# A helical minibinder against an Alteromonadales DH domain-containing protein

The starting design was a 63-residue minibinder that laid two helices against a mostly helical, acidic surface of a DH domain-containing protein from Alteromonadales. All structures and binding effects described here were computed, and none was measured.

Target sequence: MSEKIQWQPISMLPLLVQMVEEVHSSTQQQTLNLEKAKGNPFLFSACELIRTERAYQEQLGSLSLFQQQCERWLAEDIQPENEVMVMDTLERLLEMDIMTKTVLTQLKSFVGT

Starting design: MSEEEKEEEKAKKREFLREESLKLMKEKKELMSKPPSDPGYIKKKIEEIERKLKEYKKELLEL

The predicted pose of the binder on its target:
């Protein structure tokens, strides 16, 4: 399975940055949605909660791959501007790992209470 | 100092800044991952890490 990971050249950095921004925005919105829904358990079906939990569990795996991609680029001889952009993206990815785990914790409170 | 020695020093500095930045990012993640027993201390520590990361990025661009 790990042999099928195709690491990307630094020319793909703008695409990764865009994808990370989109995931960050959707994760942030999910945190806000769940905070607003606190105390209203009828807002989400059990099926919806299970699907959402699975999606964010899969997101943890995707974030890990993005982190590894960034670490690989940092080990290459890349231009300083790209290096700073990769470092910024990696810092955001590490924060998003925490944000994603927060969403998963919020989801458990709907199921477990 | 020769041009070769200057370029070698820059490469060593770049490697140092990269390694230290990665350590700081991991430390920040660890501080953010647990409920703090002392939130004021943890907040100040995260702010110092963020300041250092910003400074290291500036230094990388100036190399």
């Amino acid at each position: 399975m790990s042999e099928k990971i195709q690491w990307q050249p630094i020319s793909m950095l703008p695409l990764l940055v865009q994808m990370v921004e989109e995931v960050h925005s959707s994760t942030q919105q999910q945190t806000l949605n769940l905070e607003k829904a606190k105390g209203n358990p009828f807002l989400f079906s059990a099926c919806e909660l299970i699907r959402t939990e699975r999606a964010y569990q899969e997101q943890l795996g995707s974030l890990s791959l993005f982190q590894q991609q960034c670490e690989r680029w940092l080990a290459e001889d890349i231009q300083p501007e790209n290096e700073v952009m990769v470092m910024d993206t990696l810092e955001r990815l590490l924060e998003m790992d925490i944000m994603t785990k927060t969403v998963l914790t919020q989801l458990k409170s709907f199921v477990g209470t | 100092m020769s041009e070769e020695e200057k370029e070698e020093e820059k490469a060593k500095k770049r490697e140092f800044l990269r390694e230290e930045s990665l350590k700081l990012m991991k430390e920040k993640k660890e501080l953010m991952s647990k409920p703090p027993s002392d939130p004021g201390y943890i907040k100040k520590k995260i702010e110092e890490i963020e300041r250092k990361l910003k400074e290291y990025k500036k230094e990388l661009l100036e190399l």

On binder helix 1, R14 and R18 formed salt bridges with target E83, and M25 lay against target M87, L90, E91 and L94. Further along, K28 and K29 paired with target E91 and D97, respectively, and M32 touched target E95 and I98. On helix 2, K57 bridged to target D88 and E91, while L60 and L61 covered the target stretch from P80 to M87. Each step changed the current lead, which at first was this design.

## The flanks of the interface

Step 1, R18I/K29L in helix 1, was predicted to be deleterious. I18 still touched target L74 but lost the hydrogen bond to its backbone and the salt bridge to E83. L29 stayed against target L94 and I98 without the bridge to D97. Nonpolar contact apparently did not replace the polar links, though the two changes were not separated.

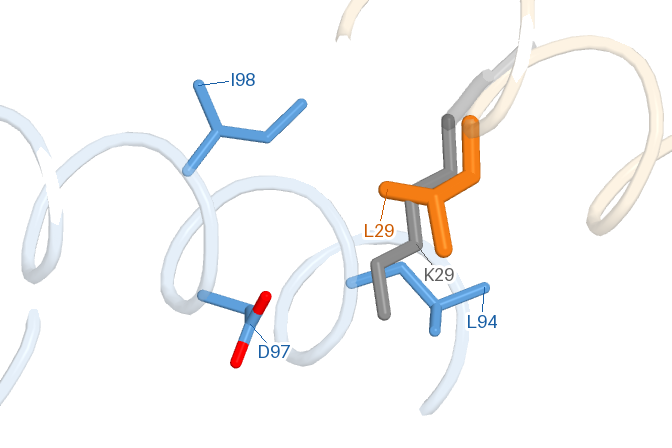
K29L beside target L94, D97 and I98, with the old side chain in gray, the new one in orange and target residues in blue. Each close-up shows one of several predicted models, with close polar atoms joined by dashes; the text counts only contacts that most of the models share.

In step 2, L22V/L60P, predicted binding was far weaker. L22 in helix 1 had only grazed target L74 and L90, while L60 in helix 2 had rested on target E83 and M87. The variant could not be placed reliably on the target. Proline may have disrupted helix 2, but V22 could also have contributed.

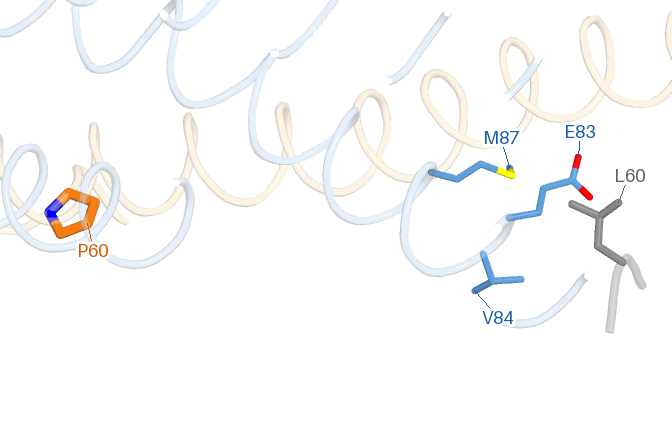
L60P, with the variant laid onto the earlier design's pose, near target E83, V84 and M87.

Step 3 replaced two helix 1 arginines, R14L/R18E, and was predicted to diminish binding greatly. L14 gave up salt bridges to target D77 and E83 and a hydrogen bond to the I78 backbone. E18 put a negative charge beside target E83, probably turning an attraction into a repulsion.

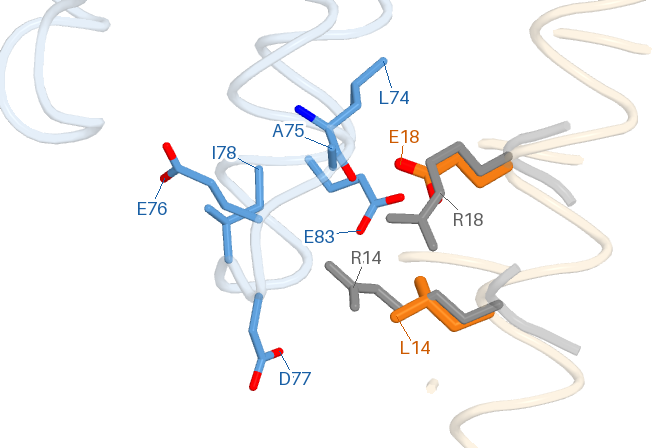
R14L/R18E with target L74, D77, I78 and E83.

K28N/S33W, both in helix 1, made up step 4 and was predicted to be strongly deleterious. K28 had paired with target E91, and S33 had scarcely reached target I98. No dependable bound structure emerged, so the lost charge and the bulk of tryptophan remained only possible causes.

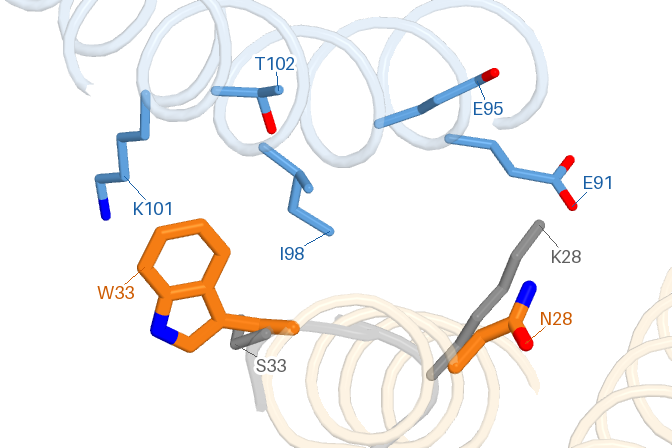
K28N/S33W near target E91, E95, I98 and K101.

With R14Q alone, in step 5, the design was predicted to bind more weakly. Glutamine kept the hydrogen bond to the target I78 backbone and made one to E83, but could not form the salt bridges to D77 and E83. This suggested that charge mattered here, although binder K29 also lost its bridge to target D97.

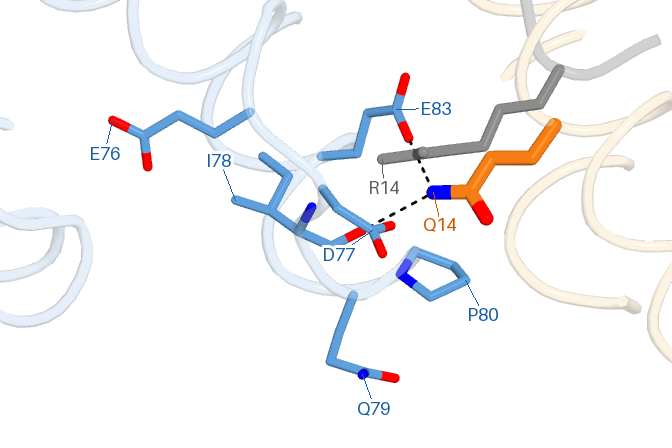
R14Q beside target D77, I78, P80 and E83.

## Helix 1 along the target's central patch, and its surroundings

Step 6, K26Y in helix 1, was predicted to boost binding. The lysine had made no lasting contact with the target. Tyrosine lay against target E71 and L94 and hydrogen-bonded to E71, and binder L22 settled onto target L74. A ring with a polar tip plausibly suited this border between nonpolar and acidic surface. The K26Y design became the current lead.

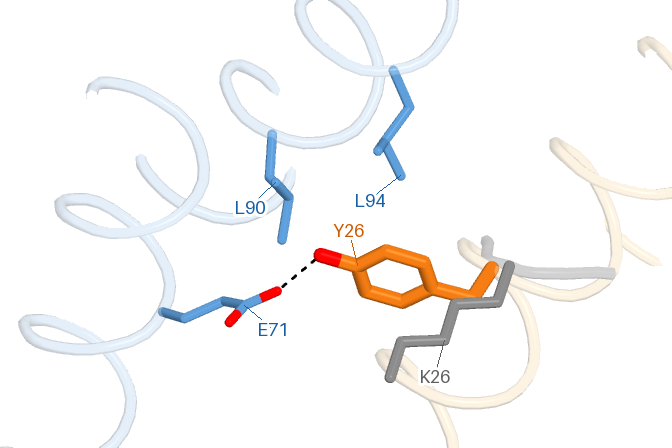
K26Y with target E71, L90 and L94.

Step 7 combined changes in helices 1 and 2, S33Y/L53N, and predicted binding was much weaker. Y33 gained hydrogen bonds to target D97 and K101, but binder K29 lost its bridge to D97, and binder E50 came close to the like-charged target E95. Position 53 only brushed target E91 before and after, so any cost of asparagine may have lain in the binder's own helix stability.

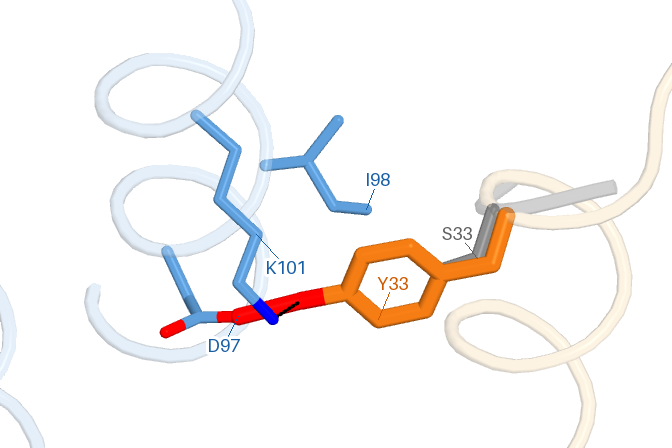
S33Y beside target D97, I98 and K101.

The helix 1 pair S21F/M32K, step 8, was predicted to diminish binding. F21 kept contact with target M87 and added E91, while K32 exchanged contact with target I98 for a salt bridge to E95. Binder M25 gained target L94 but left M87. The lost nonpolar contacts may have outweighed the additions.

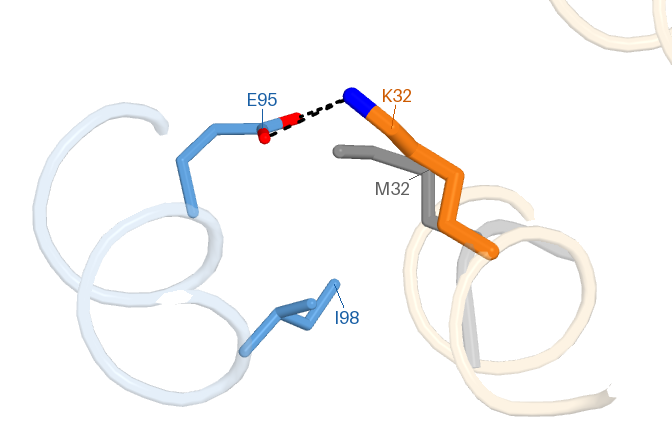
M32K with target E95 and I98.

Step 9, Y26F/S33M, was predicted to be deleterious. Phenylalanine stayed on target L94 but, lacking the hydroxyl, lost the hydrogen bond to E71 and no longer lay against it. M33 made fuller contact with target I98 than serine had. The missing hydroxyl was a plausible cause, though it was not tested alone.

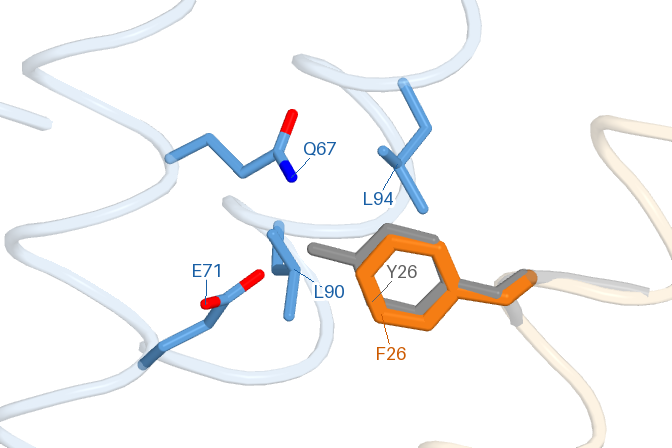
Y26F near target Q67, E71, L90 and L94.

After S21D, step 10, the design was predicted to bind far more weakly. Both serine and aspartate touched target M87, and binder K57 gained contact with target D88, so the contacts did not explain the drop. A carboxylate may have been costly against a methionine on an already acidic surface.

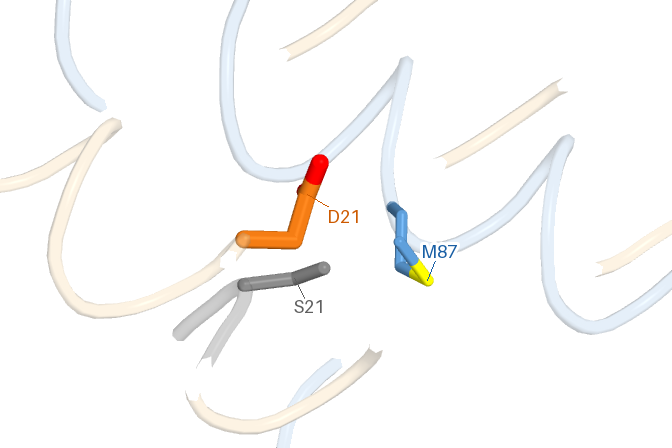
S21D beside target M87.

L22M in step 11 was predicted to be about neutral. Leucine had rested on target L74, whereas methionine reached E71 and L90 instead. The exchange seemed roughly even, and the current lead kept L22.

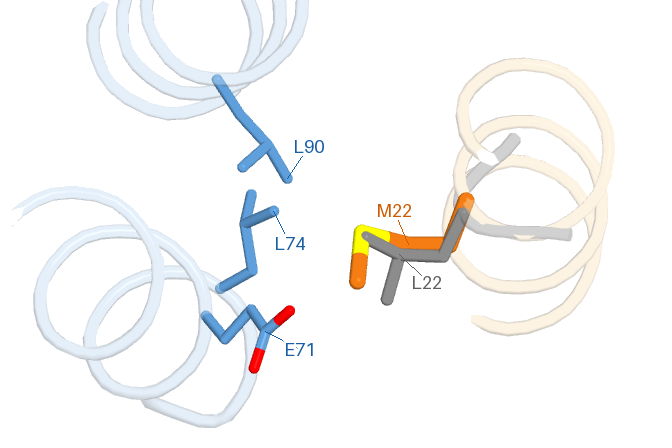
L22M with target E71, L74 and L90.

## Both helices around target P80 to L94

Step 12, Y26L/L61P, was predicted to diminish binding sharply. L26 held none of the tyrosine's contacts with target E71 and L94. Near the end of helix 2, P61 kept target V84 but lost P80 and E81, and may also have distorted the helix. Either loss could have driven the result.

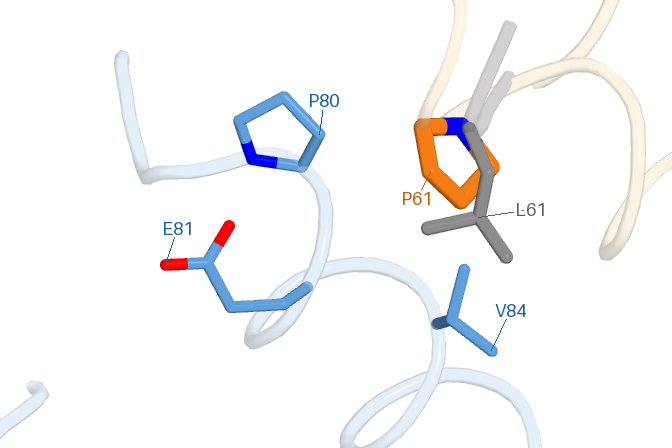
L61P beside target P80, E81 and V84.

For R14Y/M25K, step 13, predicted binding was weaker. R14 had only skimmed target E83 in the current lead, and Y14 hydrogen-bonded to it and touched P80. K25 lost target L90 and formed a salt bridge with E91, while binder K57 lost its own bridge to E91 and its contact with M87. The new lysine may have competed for an acid that was already paired, while bringing charge into a largely nonpolar site.

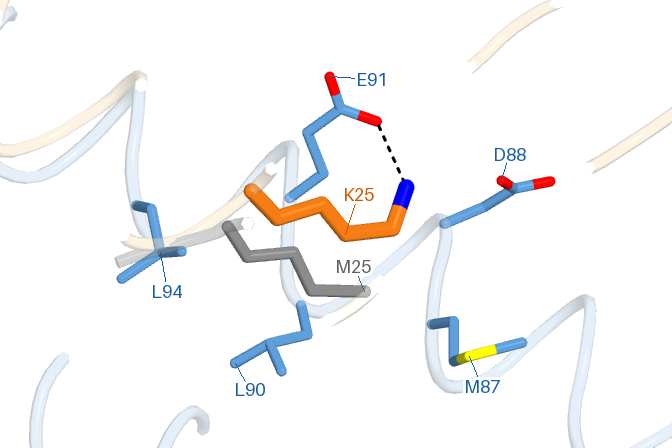
M25K among target M87, D88, L90, E91 and L94.

Step 14 placed an isoleucine in each helix, M25I/L60I, and was predicted to be beneficial. I25 kept the methionine's partners, target M87, L90 and E91, while position 60 moved from target E83 and M87 to P80 and V84. Binder R14, R18 and Y26 gained contact with target P80, E83 and L90, respectively, though losses included the hydrogen bond from R18 to the L74 backbone. The branched side chains may have seated the helices better. Both changes joined K26Y in the current lead.

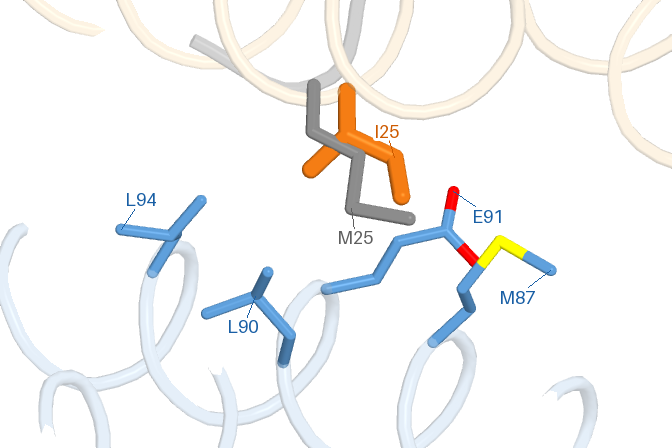
M25I among target M87, L90, E91 and L94.

## The face of helix 2

Step 15, I60L/L61Y, was predicted to be highly deleterious. The restored L60 made only glancing contact where isoleucine had sat on target P80 and V84. Y61 kept target E81 but lost P80 and V84, so neither position covered those two nonpolar residues, which probably accounted for the decline.

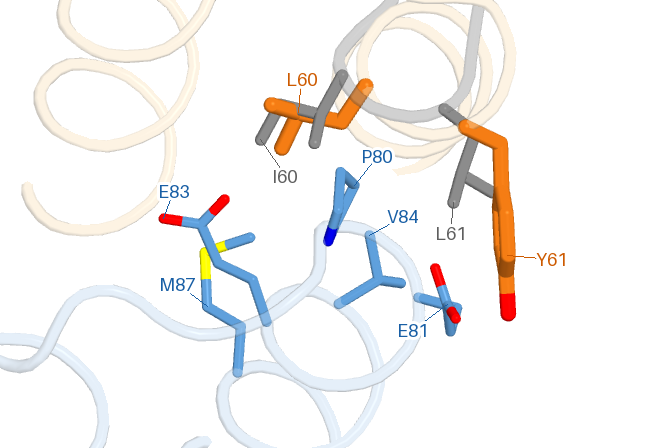
I60L/L61Y with target P80, E81, E83, V84 and M87.

With I60W in step 16, the design was predicted to bind much more weakly. Tryptophan hydrogen-bonded to target E83 and touched V84 and M87, but left P80. Binder R14 lost its hydrogen bond to the target I78 backbone, and I25 lost target L90. The large ring seemed to gain its contacts by shifting the rest of the interface.

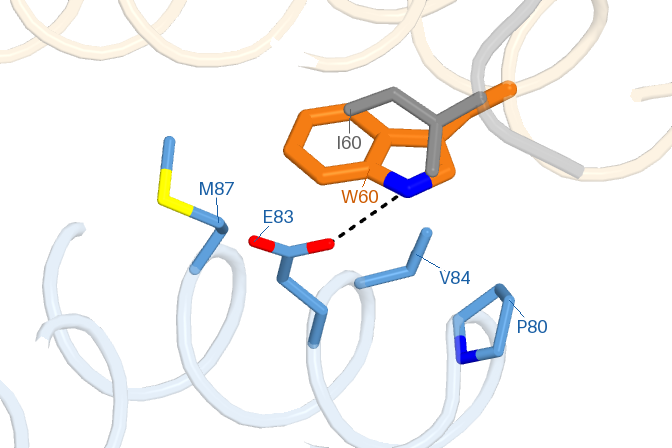
I60W beside target P80, E83, V84 and M87.

Step 17, L53I, left predicted binding essentially unchanged. Isoleucine met target E91 more fully than leucine had, and binder K57 regained target M87, but I25 lost target L90. These shifts may have cancelled out, and the change was not carried forward.

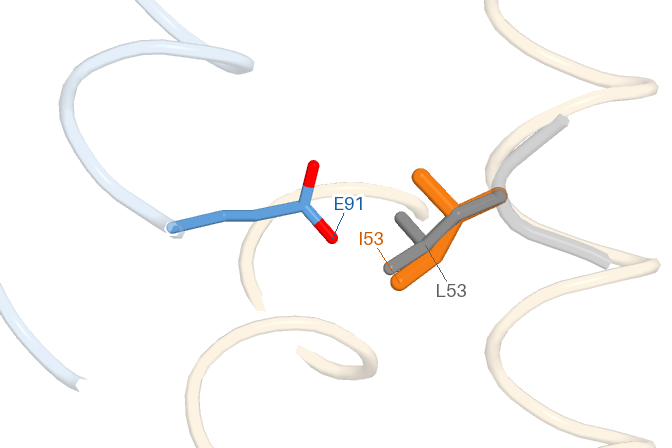
L53I next to target E91.

L61V, step 18, was predicted to be roughly neutral. Valine retained target E81 and V84 and gave up P80, perhaps at little cost because binder I60 also covered that proline. The current lead kept L61.

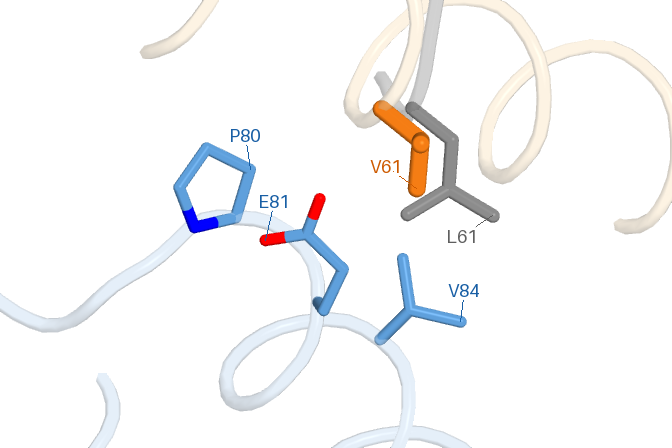
L61V with target P80, E81 and V84.

In step 19, K57R/I60L, predicted binding was weaker. Arginine preserved the salt bridges to target D88 and E91, while L60 touched target V84 but not P80. Binder K29 lost target D97 and I98, I25 lost L90, and binder E50 approached the like-charged target E91 and E95. As in step 15, the result was consistent with a preference for isoleucine at position 60, but the reversion was not isolated.

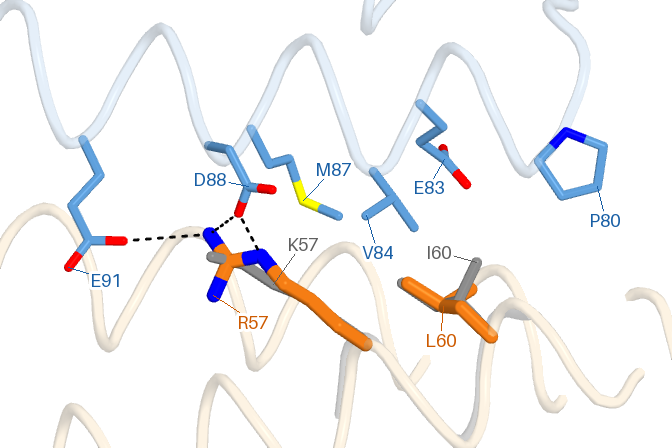
K57R/I60L near target P80, V84, D88 and E91.

## The whole interface

The best design overall came from step 14 and carried M25I/K26Y/L60I. It was predicted to bind far more tightly than the starting design, and its interface was modelled with confidence.

Final design: MSEEEKEEEKAKKREFLREESLKLIYEKKELMSKPPSDPGYIKKKIEEIERKLKEYKKEILEL

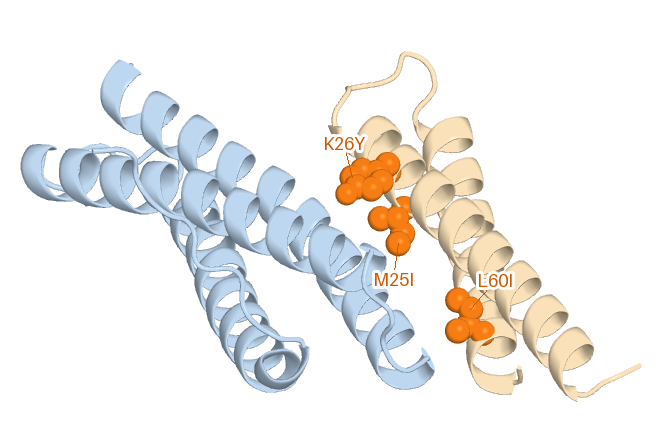
The final complex, with the target in pale blue, the binder in pale orange and the side chains changed by M25I/K26Y/L60I as orange spheres.

The predictions favored a compact nonpolar center. In the best design, binder I25 sat on target M87, L90 and E91, and I60 and L61 covered target P80 and V84, although the two isoleucines were only introduced together. Position 61 tolerated valine, position 22 methionine and position 53 isoleucine. The clearest single gain was tyrosine at binder position 26, whose ring finally lay on target L90 and L94 while its hydroxyl reached E71.

Around that center, the predictions favored positive side chains facing the target's acids: binder R14 and R18 at target E83, K28 at E91, K29 at D97, and K57 at D88 and E91. Of these, only R14 was replaced on its own.

They disfavored aspartate at position 21 and tryptophan at 60. Combined changes also argued against removing the basic residues, placing an acid at 18 or a charge at 25, losing the hydroxyl at 26, and putting proline at 60 or 61 or large side chains at 33 or 61. New hydrogen bonds and salt bridges often came with weaker predicted binding when established contacts were lost elsewhere.